The target is a Cthe-2314-like HEPN domain-containing protein from Pseudomonadota.

Target sequence: MSRENASFHQLGVFVYSFQLVEREIEDIIVLLMNTDTEMVAILMSELDLSEKLKTVDVLLARFIDLRRGISEGYKAEFHKLVSRILKLCERRNDLVHSKYDTWQNIDGKLGLLRQNSKLRASKGLREELEEELLPEAFDGDVQSISDCLQELEKYRQRILGWHYDTDDADQRG

Starting nanobody, numbered sequentially along the chain: EVQLVESGGGVVQPGGSLRLSCVASRIISRLKIMAWYRQTPGNQRDWLATIFDDGTTFYADSVKGRFTVSRDNAKNTVYLQMNSLRPEDTALYYCRDYIRNYWGQGTLVTVSS

Here is the predicted structure of the unmutated complex.
Amino acid sequence: MSRENASFHQLGVFVYSFQLVEREIEDIIVLLMNTDTEMVAILMSELDLSEKLKTVDVLLARFIDLRRGISEGYKAEFHKLVSRILKLCERRNDLVHSKYDTWQNIDGKLGLLRQNSKLRASKGLREELEEELLPEAFDGDVQSISDCLQELEKYRQRILGWHYDTDDADQRG
Amino acid sequence: EVQLVESGGGVVQPGGSLRLSCVASRIISRLKIMAWYRQTPGNQRDWLATIFDDGTTFYADSVKGRFTVSRDNAKNTVYLQMNSLRPEDTALYYCRDYIRNYWGQGTLVTVSS
Repeated sequence: MSRENASFHQLGVFVYSFQLVEREIEDIIVLLMNTDTEMVAILMSELDLSEKLKTVDVLLARFIDLRRGISEGYKAEFHKLVSRILKLCERRNDLVHSKYDTWQNIDGKLGLLRQNSKLRASKGLREELEEELLPEAFDGDVQSISDCLQELEKYRQRILGWHYDTDDADQRG
Repeated sequence: EVQLVESGGGVVQPGGSLRLSCVASRIISRLKIMAWYRQTPGNQRDWLATIFDDGTTFYADSVKGRFTVSRDNAKNTVYLQMNSLRPEDTALYYCRDYIRNYWGQGTLVTVSS
């Protein structure tokens, strides 16, 4: 049970991290709109994370367009970040819509058996997928979403700097 | 650069208690997801406990009820309170920052008579 519990914990960290992404996106929107958290919560209440991501992408672009001295490259960079997060949302959906059972490999290591059914692009073809997952199988997923969170935090700090007219270090590029 | 420094390890008798600390230096943003692991020689690191930034905690079955993870955000510090220690708890204890994937150098806990 302890290794099986560790596998679910790793999946849980990955899934939980999307709540962190969503909070970070909302915090960025608060800064871009120069408003309070309650107003943003009201405006965003019906949007899922992917819709919020597309919204913040456009809001940042407009924020930059209305200001002098901010490098044009930040818009393209942020758009790529949004695109990476959207792909991770697809990965999360794939993982959470799977069936999981406990499993022990031939070496006695405990993990999860992941089972998933998908329709393939070919018509009339349904594929059953089965994966044997040790806890480290999610390391790449956790690292990828964590990298995106760090990049989002850099943008939040950068936007704060643009607001306060303090040291334009974020614009030196 | 973030560095994690564990402390509070030592030698304790069975049934005793220790409190480990993990101080994150040079962190400007809050710690998001922090965890404790331990390792015995020749083995992989075992997950023990995780604490999220909202205060939610998770524990491995082997330590549930005996170990408590907590955090002090003002000090950028995460704690592991270890009670009812057993000889099998003897290990090198590590702190992990999940978002940055950083590990500390570890603090040694020895439980023996």

All structures and effects on binding described here come from computer predictions, and none is an experimental measurement.

The first variant carries I99F in the binder's CDR3. I99 packs against target S146, L149 and Q150, and its backbone hydrogen-bonds to Q150. Computed binding goes down, so the starting design remains the reference, the best design so far. The variant cannot be placed on the target with confidence. A rigid phenyl ring may fit this stretch of helix less well than the smaller, branched isoleucine.

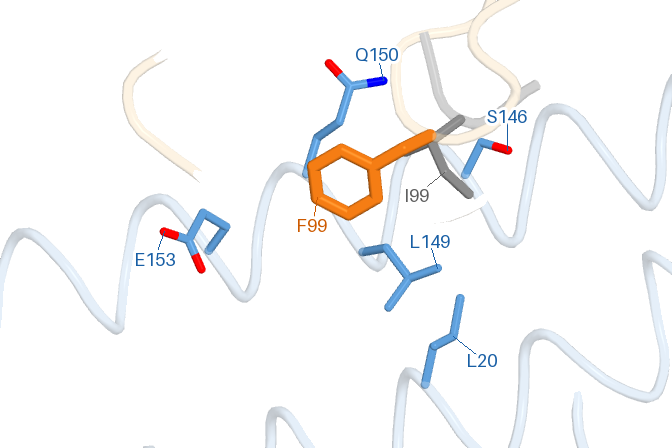
I99F beside target S146, L149 and Q150, with the old side chain in gray, the new one in orange and target residues in blue. In every panel, a dashed line is a polar contact in that particular model; the text counts only contacts that most of the models share.

I33H in CDR1 is combined with Y98K in CDR3. I33 rests on target L20, while Y98 lies against target H9, V13 and V142 and forms hydrogen bonds with Q10 and, through its backbone, S146. The modelled interaction gets much weaker, and no reliable pose emerges. Both substitutions put more polar groups against hydrophobic target residues, so either or both could be responsible.

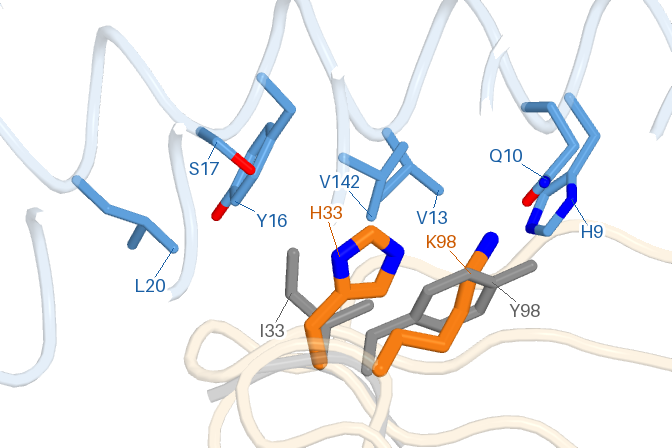
Y98K and I33H laid onto the earlier design's pose, near target H9, Q10, V13, L20 and V142.

R100Y replaces a CDR3 arginine that only grazes target Q150. The calculation favors this variant, and it becomes the reference. Y100 packs on Q150, and binder D54 gains packing against target Y16. The flat ring may give the glutamine a steadier surface to lie on, although removing a flexible, charged side chain could matter as much.

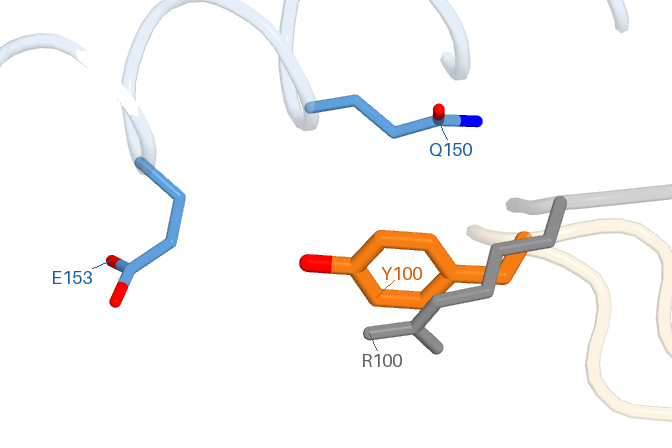
R100Y with target Q150 and E153.

In CDR2, D53N and D54Y are made together. Both aspartates hydrogen-bond to target Y16; D53 also forms a salt bridge with target R23, and D54 packs on Y16. The modelled interaction gets weaker, and the aspartates stay.

The pose shifts, leaving N53 just within reach of target L20 and Y54 against target L20 and R23. CDR1 picks up contacts, but binder T50 no longer packs on target H9, nor binder W47 on target A6. The new packing probably fails to make up for the lost hydrogen bonds and charge pairing.

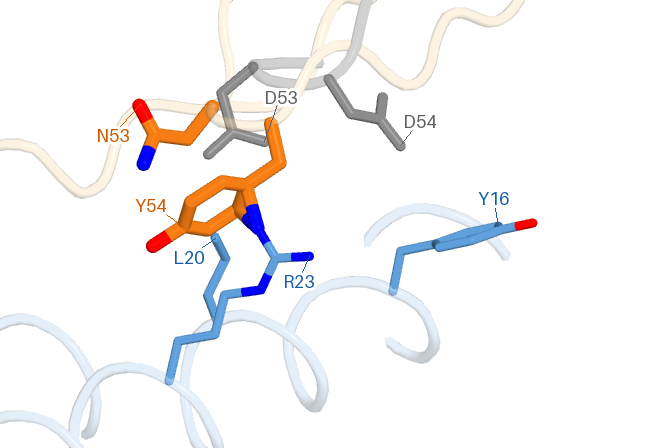
D54Y and D53N with target Y16, L20 and R23.

The next variant pairs L31Y in CDR1 with F58R in CDR2. L31 has no lasting contact with the target, and F58 only brushes target H9. Computed binding goes up, and both substitutions join Y100 in the new reference.

Y31 spreads across target L20, R23, E24 and L149, whereas R58 remains at the fringe of H9. Binder R30 gains packing on target R156 and binder F52 on H9, while binder K32 leaves L20. A tyrosine plausibly suits this mix of hydrophobic and long charged side chains, but the gain cannot be assigned to either substitution alone.

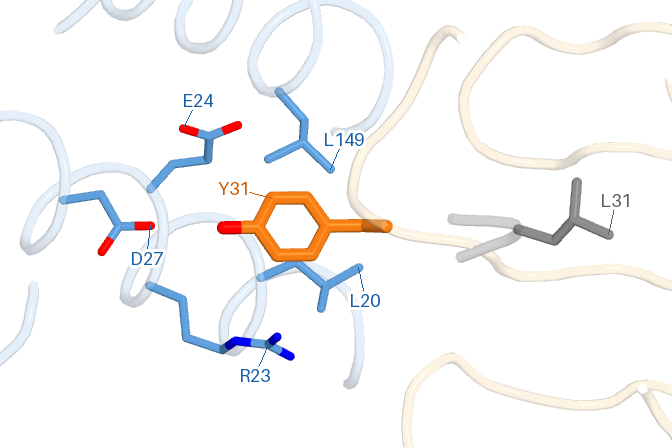
L31Y, with the old binder laid onto the new pose, among target L20, R23, E24 and L149.

I33T changes a CDR1 residue that, in this reference, packs on both Y16 and L20 of the target. It is strongly disfavored by the calculation. T33 keeps only a faint contact with Y16, and binder D54 loses a hydrogen bond to that tyrosine. Threonine is branched like isoleucine but shorter and more polar, so it probably leaves this hydrophobic patch underfilled.

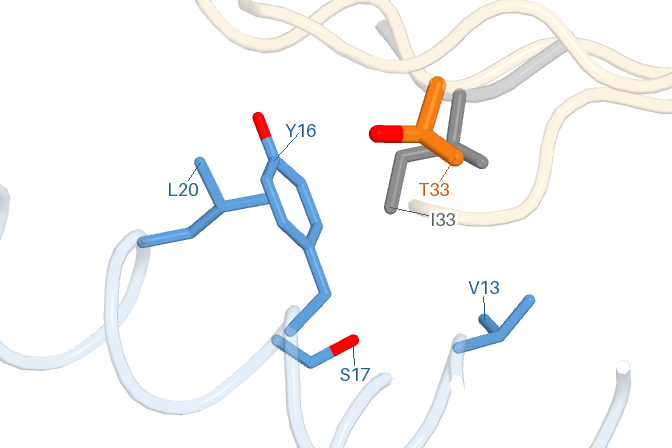
I33T with target V13, Y16, S17 and L20.

Tryptophans enter CDR1 and CDR2 with R30W and D53W. Binder R30 forms salt bridges with target E24, D27 and E153 and packs on target R156 despite their like charges. Binder D53 pairs with target R23, packs on Y16 and L20, and hydrogen-bonds to Y16 through the backbone. Computed binding drops, leaving the reference unchanged.

W30 finds no stable partner, and W53 lies against target Y16, Q19 and L20 without a salt bridge. Binder Y31 and I33 also lose some packing. The likely lesson is that aromatic bulk is a poor substitute for complementary charge here, though the share of each substitution is unknown.

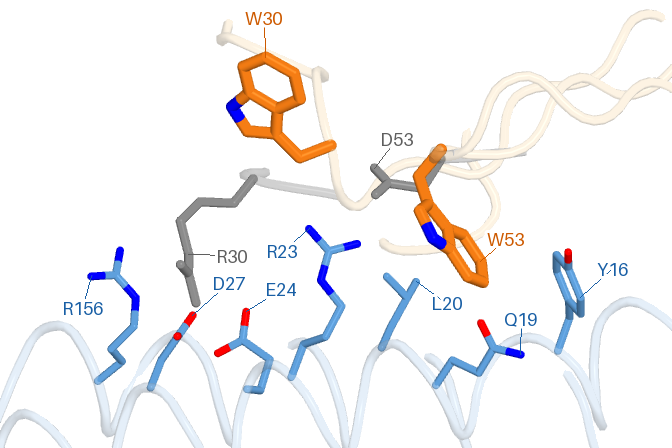
D53W and R30W with target Y16, L20, R23, E24, D27 and R156.

F52D alters the CDR2 phenylalanine whose ring covers target H9, V13 and Y16. The modelled interaction weakens sharply. The prediction settles on no dependable pose, so new contacts cannot be read. A short, charged side chain would presumably leave this aromatic and hydrophobic surface uncovered and be costly to bury.

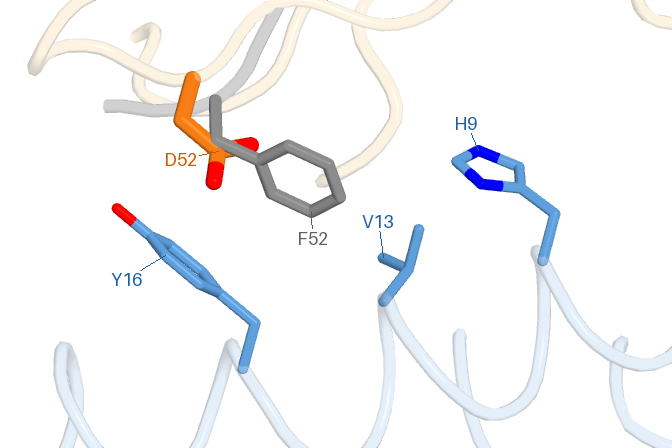
F52D laid onto the earlier design's pose, with target H9, V13 and Y16.

I33W puts a larger side chain in place of the binder isoleucine lying on target Y16 and L20. The calculation disfavors it, though less severely than I33T. W33 reaches target V13 and S17 as well as Y16 and L20, but binder D53 loses its packing and backbone hydrogen bond with Y16, and binder Y31 comes off target L149. The indole seems to widen its own footprint by crowding out its neighbors.

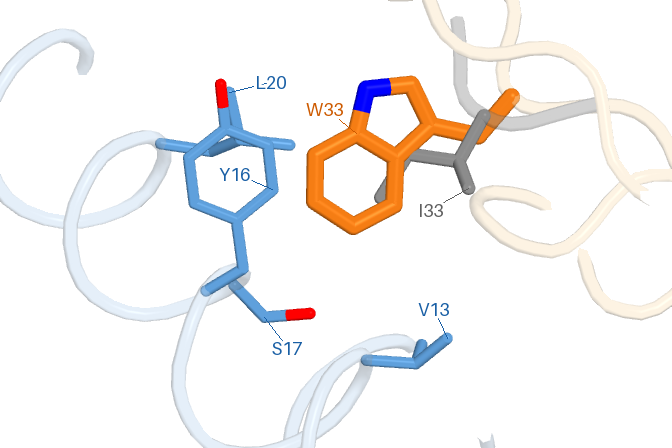
I33W with target V13, Y16, S17 and L20.

Y31L restores the original CDR1 leucine, and N101G removes a side chain in CDR3. Y31 packs on target L20, R23, E24 and L149, and N101 hydrogen-bonds to target Q143. With this pair, computed binding goes down, and the reference holds.

Neither L31 nor G101 stays in contact with the target. Binder K32 returns to target L20, while binder R30 stops packing on target R156. The lost tyrosine packing, the missing hydrogen bond and a more flexible CDR3 are all possible causes.

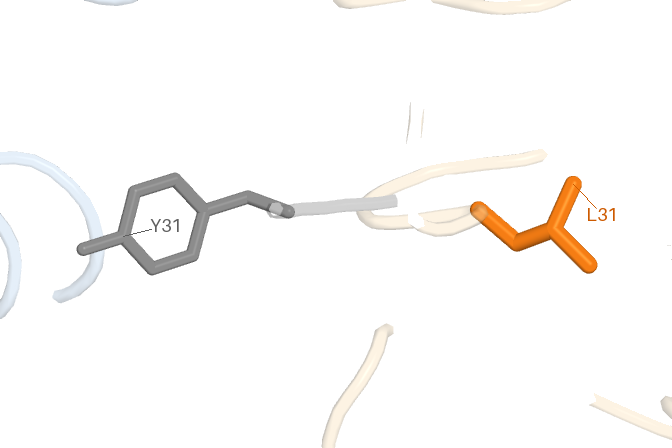
Y31L, with the old binder laid onto the new pose and no target residue close enough to be drawn.

Y100N exchanges the CDR3 ring that packs on target Q150 for a small amide. The modelled interaction is essentially unchanged, and the reference keeps Y100. N100 hardly reaches Q150, which suggests that the ring's packing is dispensable. The earlier gain from R100Y may therefore owe more to losing arginine than to adding tyrosine.

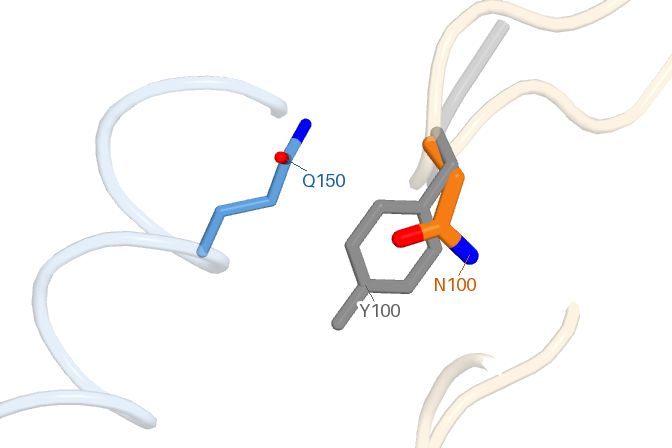
Y100N with target Q150.

F52N places a neutral amide where the binder's phenyl ring meets target H9, V13 and Y16. Computed binding falls steeply, and the binder's position on the target becomes uncertain. Since asparagine fares as poorly as aspartate, negative charge alone is unlikely to explain the F52D result; both lack the broad nonpolar ring.

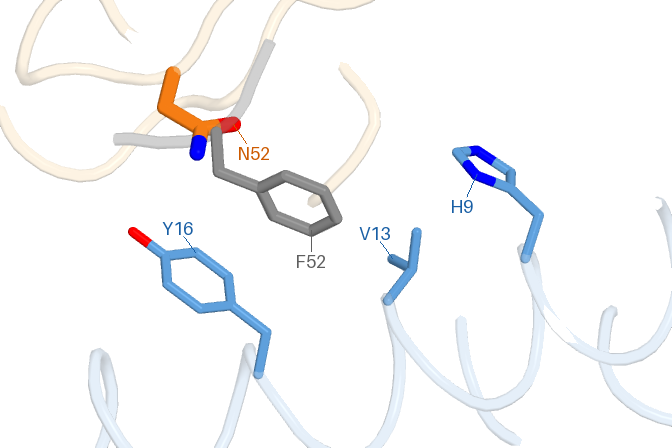
F52N with target H9, V13 and Y16.

With F52L, an aliphatic side chain replaces the same CDR2 ring over target H9, V13 and Y16. This variant is heavily disfavored by the calculation. L52 packs only on Y16, and although binder I33 gains contact with V13, binder D54 loses a hydrogen bond to Y16. Hydrophobicity alone appears insufficient, and the site probably needs the reach and flat face of phenylalanine.

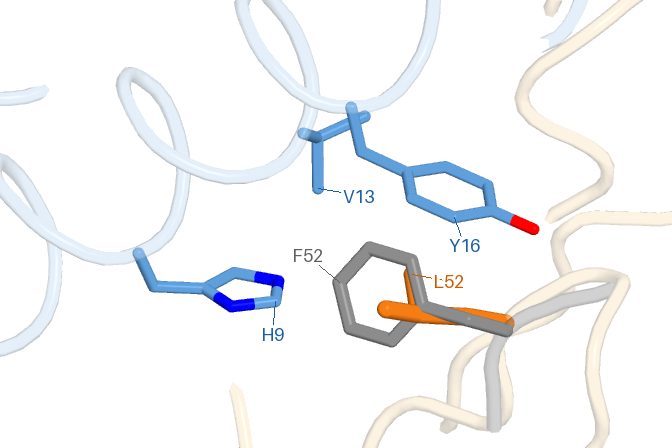
F52L with target H9, V13 and Y16.

F52M in CDR2 comes with Y98F in CDR3. F52 spans target H9, V13 and Y16, while Y98 packs on target Q10, V13 and V142, with a hydrogen bond to Q10 and a backbone one to S146. The modelled interaction is far weaker, with no trustworthy pose. Phenylalanine at 98 lacks the hydroxyl that could bond to Q10, but losing the ring at 52 may be enough to explain the result, so the hydroxyl's value remains open.

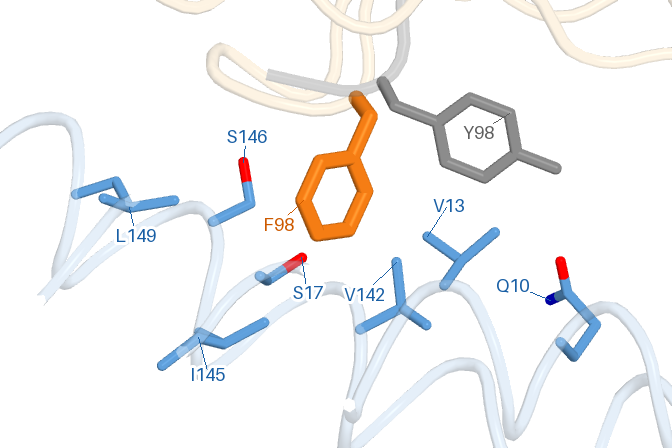
Y98F with target Q10, V13, V142 and S146.

Another variant joins F52I in CDR2 with Y100F in CDR3, changing the residue on target H9, V13 and Y16 and the one on target Q150. Computed binding goes down by a wide margin, and the complex cannot be modelled with confidence. Position 100 tolerates asparagine, whereas every single substitution tried at 52 is very costly, so F52I is the likelier cause.

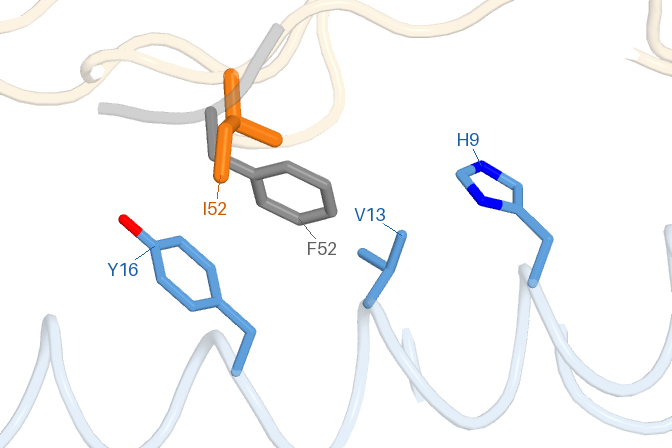
F52I with target H9, V13 and Y16.

Y31L is now paired with R58Q in CDR2. Y31 lies across target L20, R23, E24 and L149, and R58 makes only glancing contact with target H9. The calculation rates this variant about level with the reference, which is retained.

L31 again sits clear of the target, and binder R30 loses its salt bridges to target D27 and E153. Meanwhile Q58 packs on target H9, binder K32 on L20 and binder I33 on V13. These gains may offset the losses, so Y31 is not indispensable. The comparison also hints that N101G contributes to the drop in the other Y31L variant, although the two differ at position 58 as well.

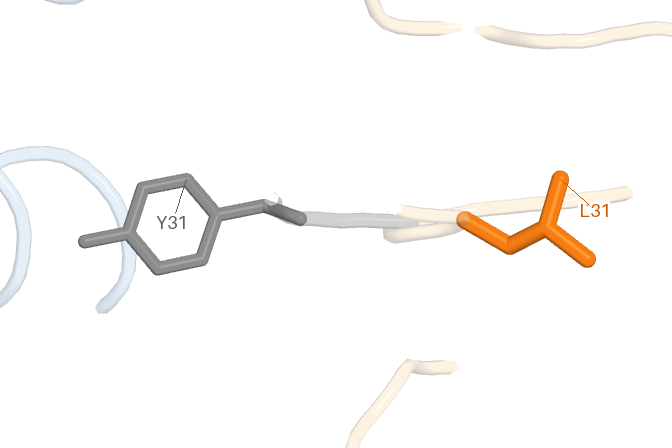
Y31L in the variant with R58Q, with the old binder laid onto the new pose and no target residue near enough to be drawn.

The best design overall carries L31Y, F58R and R100Y. Its predicted binding is far stronger than that of the starting nanobody, and its modelled interface is moderately confident.

Final sequence: EVQLVESGGGVVQPGGSLRLSCVASRIISRYKIMAWYRQTPGNQRDWLATIFDDGTTRYADSVKGRFTVSRDNAKNTVYLQMNSLRPEDTALYYCRDYIYNYWGQGTLVTVSS

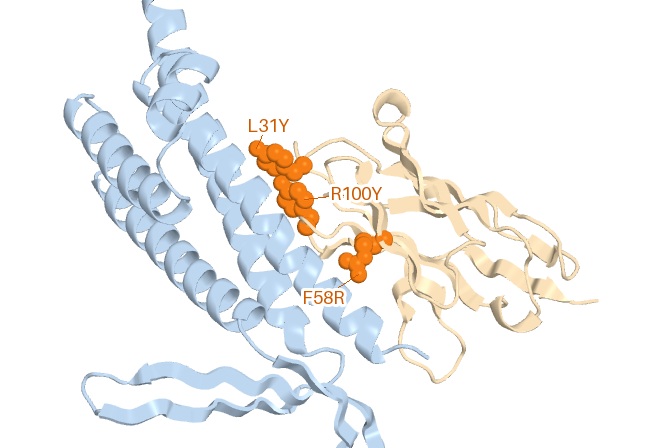
The final complex, with the target in pale blue, the binder in pale orange and the side chains that differ from the start as orange spheres.

Against this target, the predictions favor close coverage of the helical face formed by H9, V13, Y16 and L20. The clearest preferences in the binder are phenylalanine at 52 and a medium-sized hydrophobic residue, isoleucine, at 33. Binder W47 and T50 also engage target H9. In CDR3, the favored design keeps Y98 against target Q10, V13 and V142, I99 against L149, and N101 hydrogen-bonded to Q143, though only position 99 is tested alone.

Around this core, the predictions favor complementary polar groups, on the evidence of paired substitutions: binder R30 toward target E24, D27 and E153, binder D53 toward R23, and binder D53 and D54 bonded to Y16. Binder positions 31, 58 and 100 allow more choice, with tyrosine or asparagine preferred over arginine at 100. The changes to avoid are nonaromatic residues at 52, a small polar or oversized residue at 33, phenylalanine at 99, and trading salt bridges for bulky rings.